# Shaping a nanobody against SpoVG

The site on the bacterial septation protein SpoVG poses a mixed chemical problem. Across its strands and loops, hydrophobic side chains lie among lysines, aspartates and backbone groups. A binder has to cover the nonpolar surface while finding partners for the polar groups it buries.

Target sequence: MNISEIRITLRDDNKLKGFASITIDNAFVIRGLKVIEGASGLFIAMPSRKRRDGTFQDIAHPINVETRELMERQVIAAYRKELQRVESGEIPPPERQGSFGGGNGDSVMEERF

Starting nanobody (VHH): DVQLVESGGGLVNPGGSLRLSCAASGRTFSTLSMGWFRQAPGKEREFVVAISPGGSIYDAVSLEGRFTISRDNAKNTVYLQINSLRPEDTAVYYCASVDADLGSALRSRSAYDYWGQGTLVTVSS

Computed backbone of the complex, before any changes:
Amino acid sequence: MNISEIRITLRDDNKLKGFASITIDNAFVIRGLKVIEGASGLFIAMPSRKRRDGTFQDIAHPINVETRELMERQVIAAYRKELQRVESGEIPPPERQGSFGGGNGDSVMEERF
Amino acid sequence: DVQLVESGGGLVNPGGSLRLSCAASGRTFSTLSMGWFRQAPGKEREFVVAISPGGSIYDAVSLEGRFTISRDNAKNTVYLQINSLRPEDTAVYYCASVDADLGSALRSRSAYDYWGQGTLVTVSS
């Protein structure tokens, strides 16, 4: 599995640092990954949706450790590159999110189950 | 800093119910995400349920809906209602928080910055 493209959307937030989309083999895109500053460093959360019973379920996820680690490494590297572009002045910084920041990026769709 | 103090643990019979409380202080409670985790002897700390600042609930499917979280922002307190208790629910229950709305990522223990000392729940066999 090759991640052929990664797009990062930065957030000005202490914990939810941004969102990512990944393109697999130039053929398949997964959107809505989250870049999060966890207690022991950055980690990636998979896109999730709310089911009819009110619970949340990942809509995509790696099924083995090797794939999870590869994906996290590459997405975090892309996040750091994007952050460097802001810090160097190449692109403008994101808007501040504040204490009541914007959405958490999870999809809220009604599903018939 | 956020300080979290759990209470309400104890010895219960199988099939019984118990309500745990977690009092939070040190930050504006209404912006905190709150979660419950548990750790059985010899096992890793596992996710039980969480609630976002906006009231969205994230639970563990394997627990079959027996665990219900609620929050009372006026009392800076989050609750865990545990129903239909089984011996395998015996564990130390931990309250956790993070000052952010992280959505479904709240199911990961890595998301939380602040932890309580835990309260022991023992279900007799």

All structures and binding effects here come from computation, not from measurement. Numbering is sequential along each chain, with no antibody scheme applied. Substitutions always refer to the binder, and each variant is compared with the parent, the best design so far.

The starting nanobody makes most of its contacts through CDR3, while CDR2 rests against target F56.

## CDR3 and neighbouring CDR2

Does A100S with S110K at least match the starting design?

Result: Yes, it is predicted to surpass it. Binder position 100 still lies against target K15. Position 110 keeps its backbone hydrogen bond to target A39 and its contact with F43, and the lysine adds a salt bridge to target E72. That pairing may help, though the serine could contribute too. This variant becomes the parent.

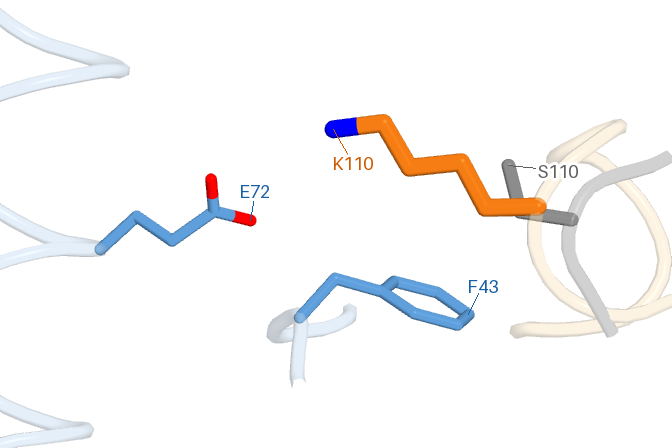
S110K beside target F43 and E72, with the old side chain gray, the new one orange and target residues blue. These views use one predicted model apiece and draw its polar contacts as dashes; the text goes by what most predictions agree on, which may be fewer bonds.

How do I57P, D59H, A105T and R107Y affect binding?

Result: Predicted binding falls sharply, and no reliable complex emerges. In the parent, I57 shares a backbone hydrogen bond with target F56, which D59 grazes. Binder A105 rests on target I36, and R107 bonds to target S48 and D58. Proline lacks a backbone NH and tyrosine cannot form a salt bridge, so either could be costly.

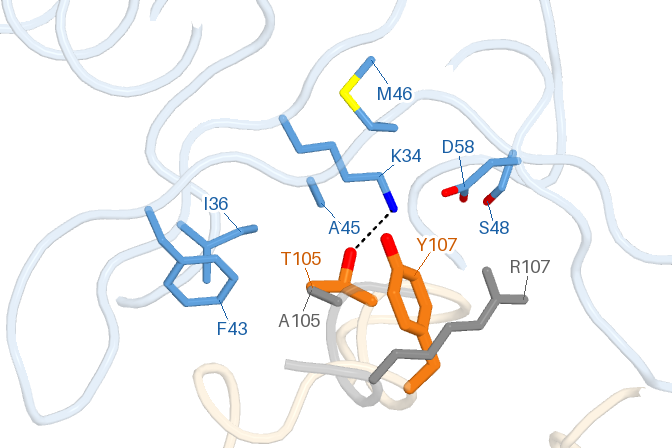
A105T and R107Y with target I36, S48 and D58.

Would S100N, G103F, A111P and D113R improve the binder?

Result: Probably not; it looks far worse, with no dependable placement. The parent's S100 and A111 touch target K15, and G103 skims target K34. Reversing the charge of binder D113 turns its salt bridge with K15 into likely repulsion, while phenylalanine and proline may distort the loop.

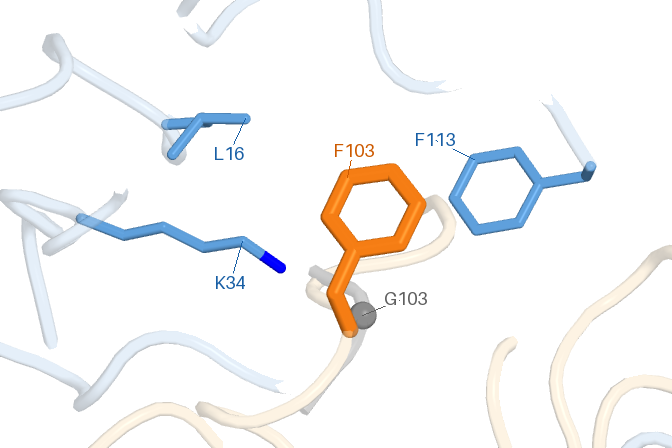
G103F, laid onto the parent's pose, with target L16 and K34.

Is Y58F with S100D at least as good as the parent?

Result: No, it is predicted to fall far short, and its pose is uncertain. Phenylalanine keeps the ring that binder Y58 sets against target F56, and aspartate might seem to suit target K15, which S100 touches. These contacts do not explain the loss.

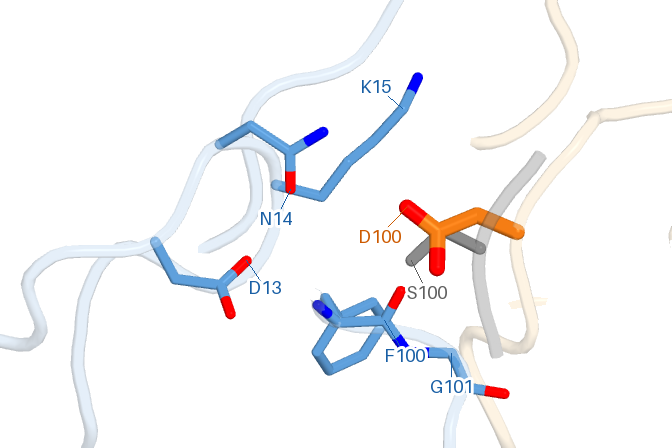
S100D near target D13, N14 and K15.

## Along CDR3 and its flanks

What is the impact of L102M and R107K?

Result: Computed binding drops steeply, leaving no settled pose. Binder L102 nestles against target K15, L16 and I36, with a backbone hydrogen bond to K34. Methionine is more flexible, and lysine may not bridge target S48 and D58 as arginine's broad tip does. Keeping hydrophobicity and charge is apparently not enough.

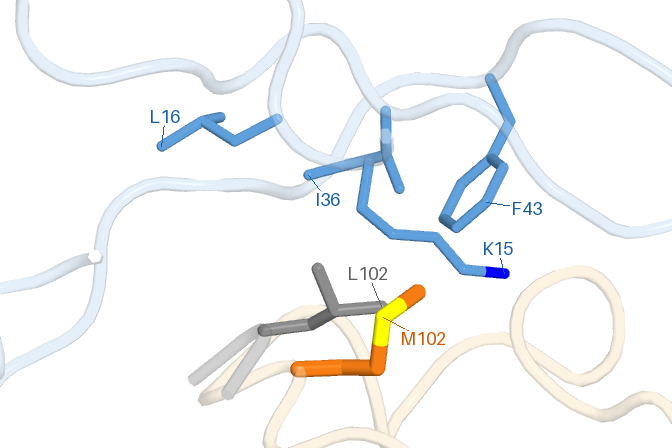
L102M among target K15, L16, I36 and F43.

Would S104T and R107Q make the binder better?

Result: Probably not; it looks worse. Binder position 104 trades a hydrogen bond to the target M46 backbone for bonds to S48 and D106, and packs against S48 and F56. Binder Q107 merely brushes F56, giving up arginine's links to S48 and D58. Binder L102 also loses its backbone bond to target K34. The losses seem to outweigh the gains.

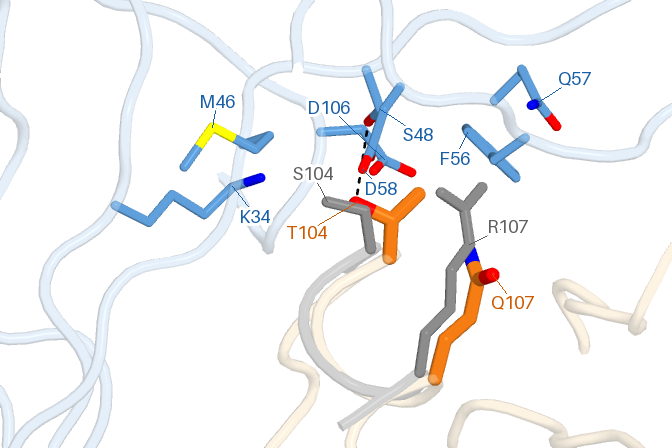
S104T and R107Q with target M46, S48, F56 and D58.

Does Y58R with A111G hold up against the parent?

Result: No, it is predicted to be much weaker, with no trustworthy pose. Arginine replaces the aromatic ring that meets target F56. Glycine removes a methyl group lightly touching target K15 and F43, and may loosen CDR3.

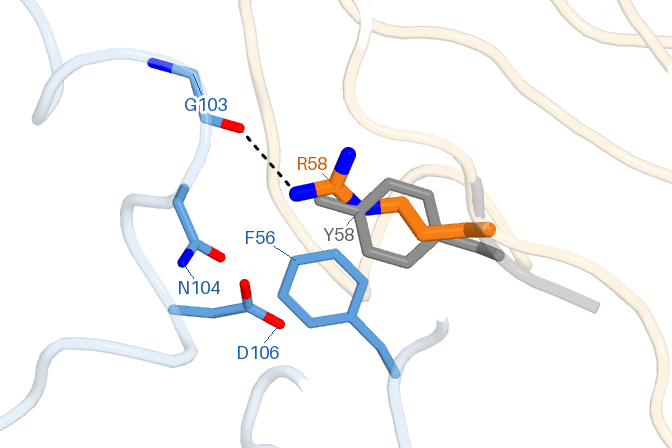
Y58R near target F56, N104 and D106.

What do V98Y and D113F do to binding?

Result: Predicted binding decreases greatly, and the nanobody finds no clear position. Binder V98 only grazes target K15, whereas D113 pairs with its charge. Two aromatic rings remove that salt bridge and may crowd the lysine.

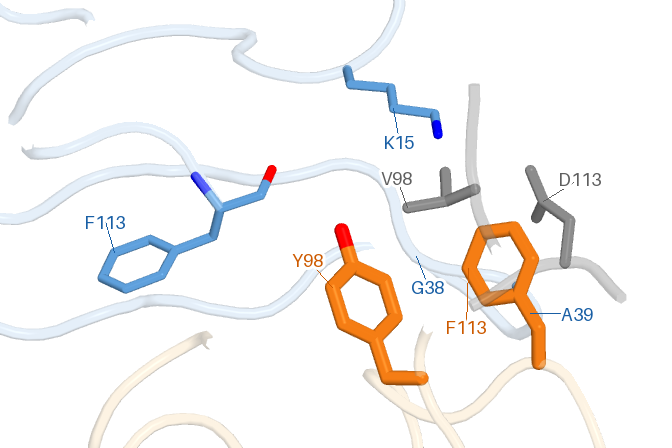
V98Y and D113F with target K15, G38 and A39.

Would S100K, L102W, K110V and D113H help?

Result: Probably not; the variant looks far worse and cannot be placed reliably. Target K15 loses its acidic partner and gains a positive neighbour where binder S100 sat. Tryptophan may overfill the leucine's space by target L16 and I36, and valine cannot pair with target E72.

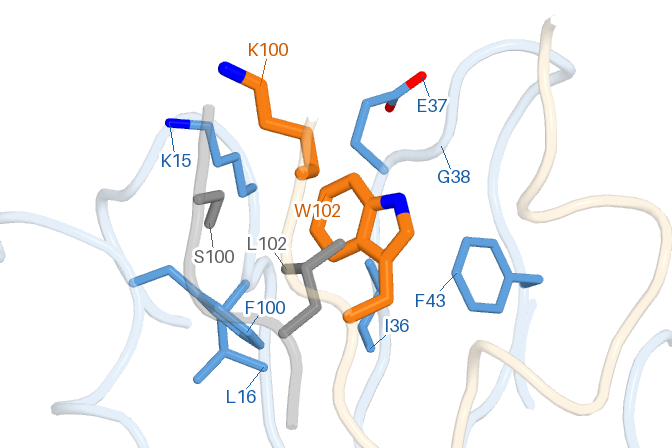
L102W and S100K with target K15, L16 and I36.

Does S104R with K110Y equal or beat the parent?

Result: No, it is predicted to trail badly, without a convincing complex. Binder S104 hydrogen-bonds to the target M46 backbone, in a spot that may be too tight for arginine. Tyrosine at 110 could still touch target F43 but forfeits the salt bridge to E72.

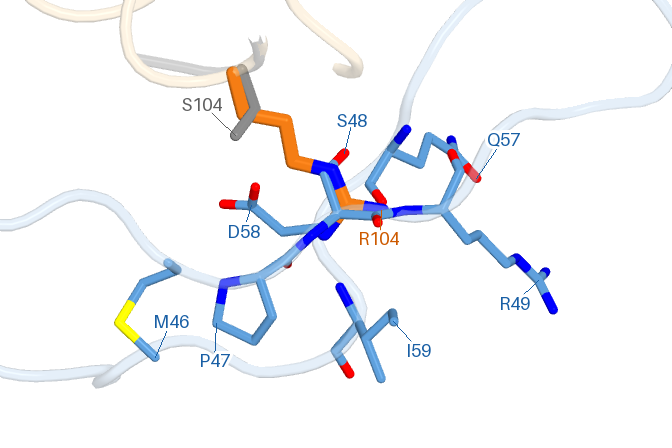
S104R, laid onto the parent's pose, with target M46, S48 and D58.

How does binding respond to L102E and A111D?

Result: It is expected to weaken severely, and the pose is unresolved. Both original side chains touch target K15, so acids might seem attractive. But binder L102 also covers target L16 and I36, and A111 borders F43. Shedding water from carboxylates beside these nonpolar groups is probably expensive.

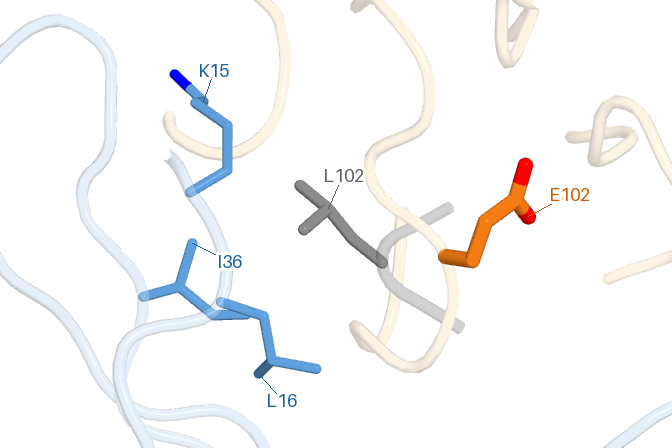
L102E, laid onto the parent's pose, with target K15, L16 and I36.

Would I57A, S100L, L102E and R109E give a better binder?

Result: Probably not; it looks far worse, with no credible binding arrangement. Glutamate again faces the hydrophobic patch, and leucine adds bulk by target K15. Binder I57 bonds to target F56 through its backbone, and R109 has no persistent target contact, so any harm from replacing those two may be indirect.

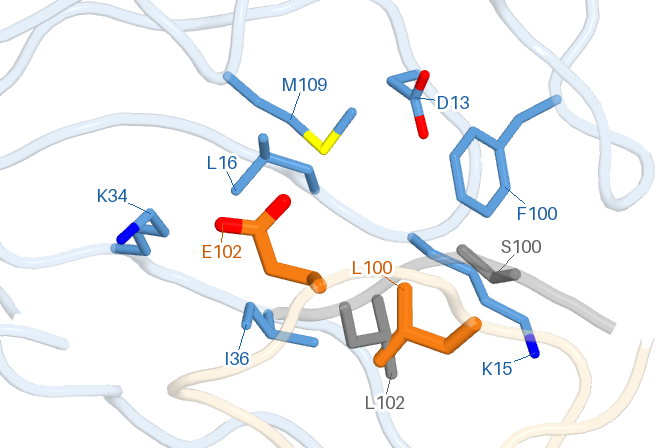
L102E and S100L with target D13, K15, L16 and I36.

## Around target T55 and F56

Does S56I with D59Q reach the parent's standard?

Result: Yes, and it is predicted to exceed it. Both old side chains only skim target F56. Binder I56 now packs against that ring, while Q59 and framework V61 settle on target T55. Binder S104 gains a hydrogen bond to target S48. The broader packing plausibly explains the gain, which comes even though binder K110 loses its salt bridge to target E72. This variant is the new parent.

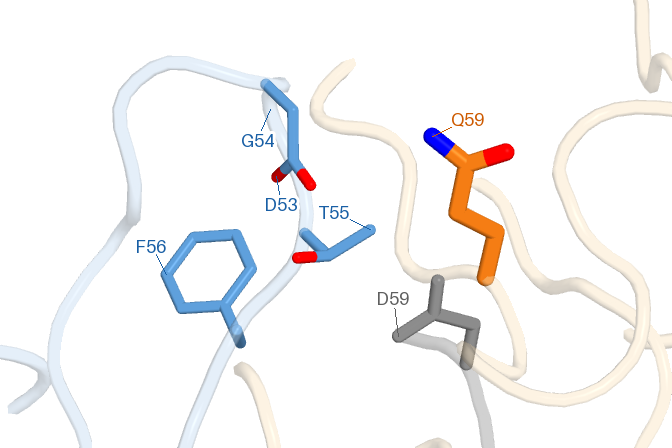
D59Q beside target T55 and F56.

What effect do I56L and A105L have?

Result: Predicted binding decreases sharply, and no stable placement appears. Leucine branches differently from the isoleucine resting on target F56. It is also much larger than binder A105, which just touches target I36 and A45. A light contact need not mean there is room to grow.

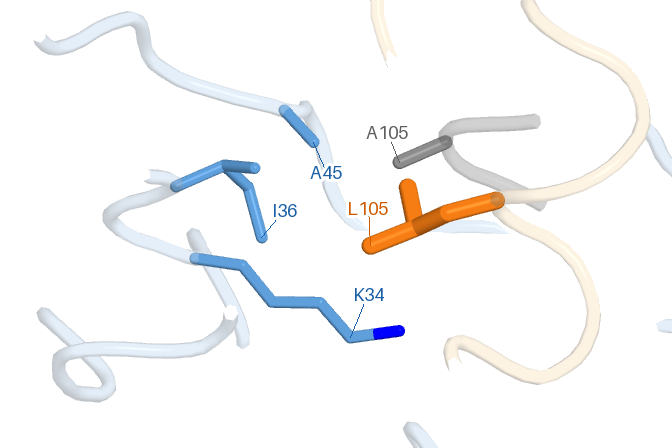
A105L with target K34, I36 and A45.

Would S104D and K110S be an improvement?

Result: Probably not; it looks worse. Binder D104 gains a salt bridge with target K34 and retains the contacts with S48 and F56, but loses serine's bonds to D106, possibly through repulsion between the acids. Binder S110 preserves the contacts with target A39 and F43. Elsewhere, binder D101 loses its hydrogen bond to target N104, and binder L102 leaves target I36. A new salt bridge does not guarantee a net gain.

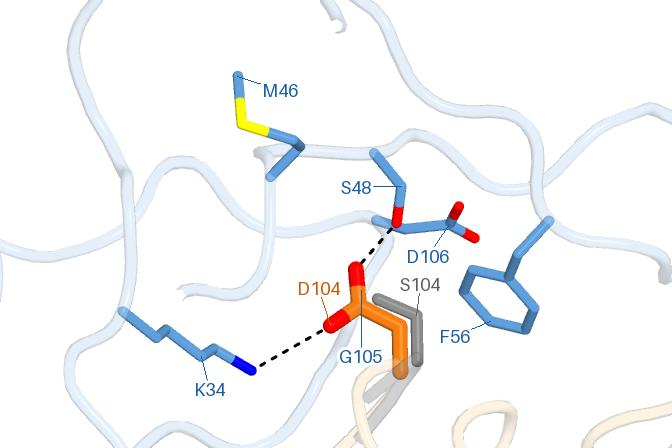
S104D with target K34, S48, F56 and D106.

## Across both binding loops

Can Q59D, D101N, R107Y and K110Y together match the parent?

Result: No, the variant is predicted to fall well below it, with its position undetermined. Binder Q59 packs on target T55, D101 bonds to target N104, and K110 lies against target F43. R107 holds the target F56 backbone and D58. Losing that salt bridge is one plausible cause among several.

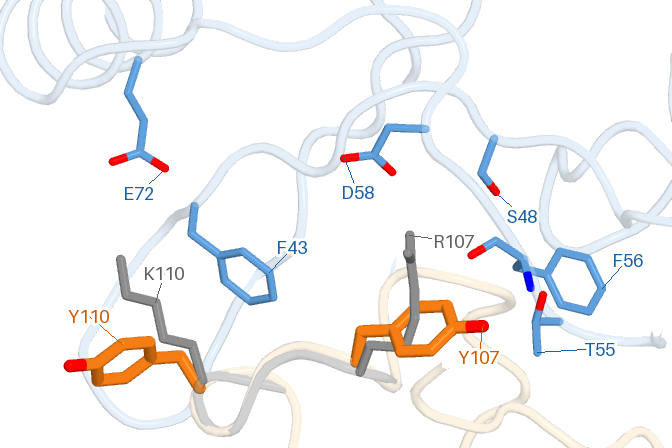
K110Y and R107Y, laid onto the parent's pose, with target F43, F56 and D58.

How do Y58I, S100Y, G103H and S104Q change binding?

Result: Modelled binding is much weaker, and the pose is unreliable. Isoleucine removes a ring from target F56. The other substitutions enlarge small binder residues: S100 by target K15, G103 by target K34, and S104, which bonds to target S48 and D106. Crowding is a reasonable guess.

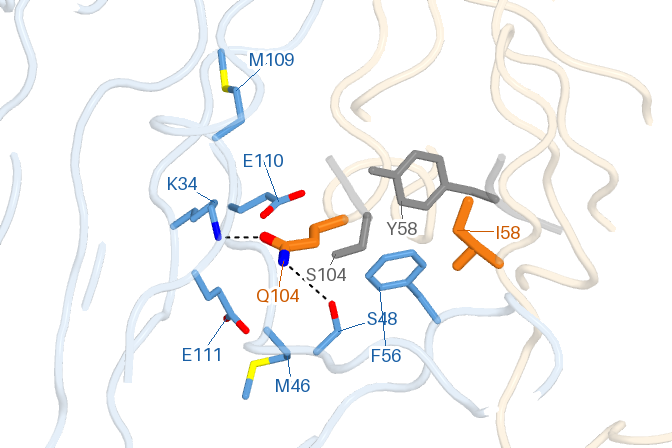
S104Q and Y58I with target K34, M46, S48 and F56.

Would Q59N, L102I, S104N and Y112H make a better binder?

Result: Probably, yes; predicted binding improves. Binder N59 stays on target T55, and H112 still only brushes target A39. Binder I102 adds target L16 to the contacts with K15 and I36, keeping its backbone bond to K34.

Binder N104 hydrogen-bonds to target K34, S48 and the M46 backbone, and keeps a backbone bond to D106. Its short, neutral amide both donates and accepts, which seems to suit these mixed partners. Binder Y58 gains packing and a hydrogen bond with target D106, and binder S100 now bonds to target D13. Credit cannot be assigned to one substitution, but all four pass into the parent.

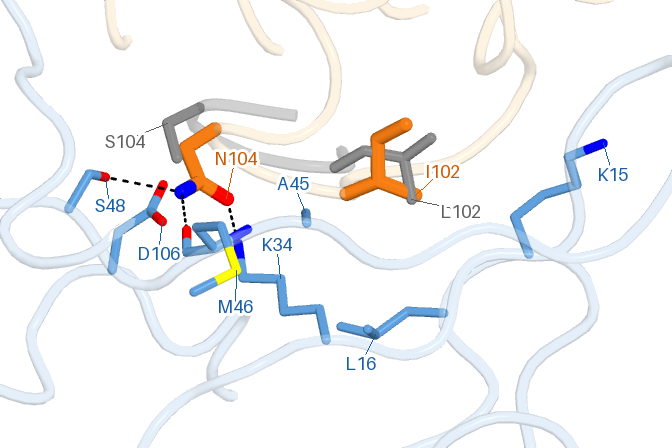
S104N and L102I with target L16, K34, M46 and S48.

Is S100Q with A105Q at least as good as the parent?

Result: No, it is predicted to be far poorer, with no well-defined complex. Binder S100 bonds to target D13 beside K15, and A105 packs on target I36. Glutamine may be too long for either place, and too polar for the second.

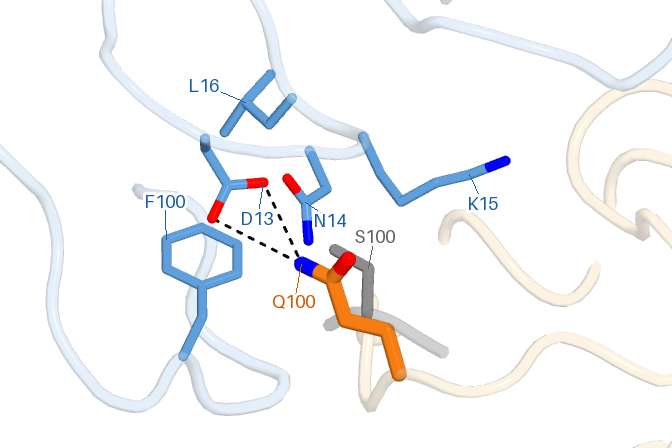
S100Q with target D13, K15 and L16.

## What the SpoVG site asks of a binder

The best design carries S56I, D59N, A100S, L102I, S104N, S110K and Y112H. It is predicted to bind far better than the start, with a confidently modelled interface.

Final sequence: DVQLVESGGGLVNPGGSLRLSCAASGRTFSTLSMGWFRQAPGKEREFVVAISPGGIIYNAVSLEGRFTISRDNAKNTVYLQINSLRPEDTAVYYCASVDSDIGNALRSRKAHDYWGQGTLVTVSS

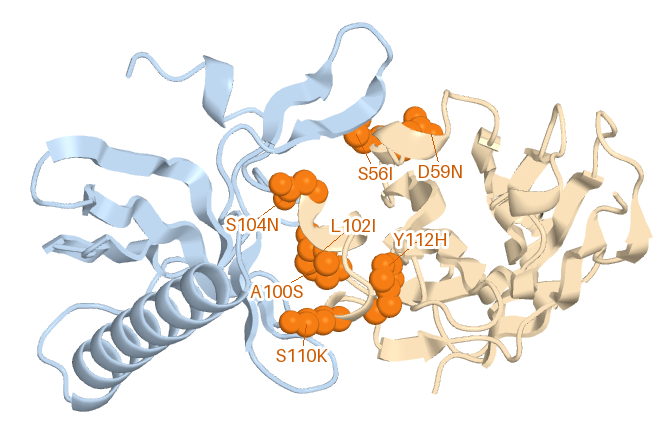
The final complex, with the target pale blue, the binder pale orange and side chains that differ from the start as orange spheres.

Every variant combines substitutions, so preferences at single positions are inferences.

For packing, the predictions favor isoleucine or leucine at binder 102, against target K15, L16 and I36. In CDR2 they favor I56 and Y58 against target F56, and a neutral amide at 59 against target T55. Small residues suit binder 100, 103, 105 and 111.

For polar contacts, they favor a compact, neutral hydrogen bonder at binder 104, with asparagine in the best design. They also favor keeping binder D101 for target N104, binder R107 for target D58, and binder D113 for target K15. Position 110 holds target A39 through its backbone and packs on F43, while its salt bridge to E72 appears dispensable.

The predictions argue against enlarging the small residues much, putting charge on the hydrophobic patch, or giving up the salt bridges at binder 107 and 113. Even similar side chains deserve caution, since this site appears sensitive to shape as well as chemistry.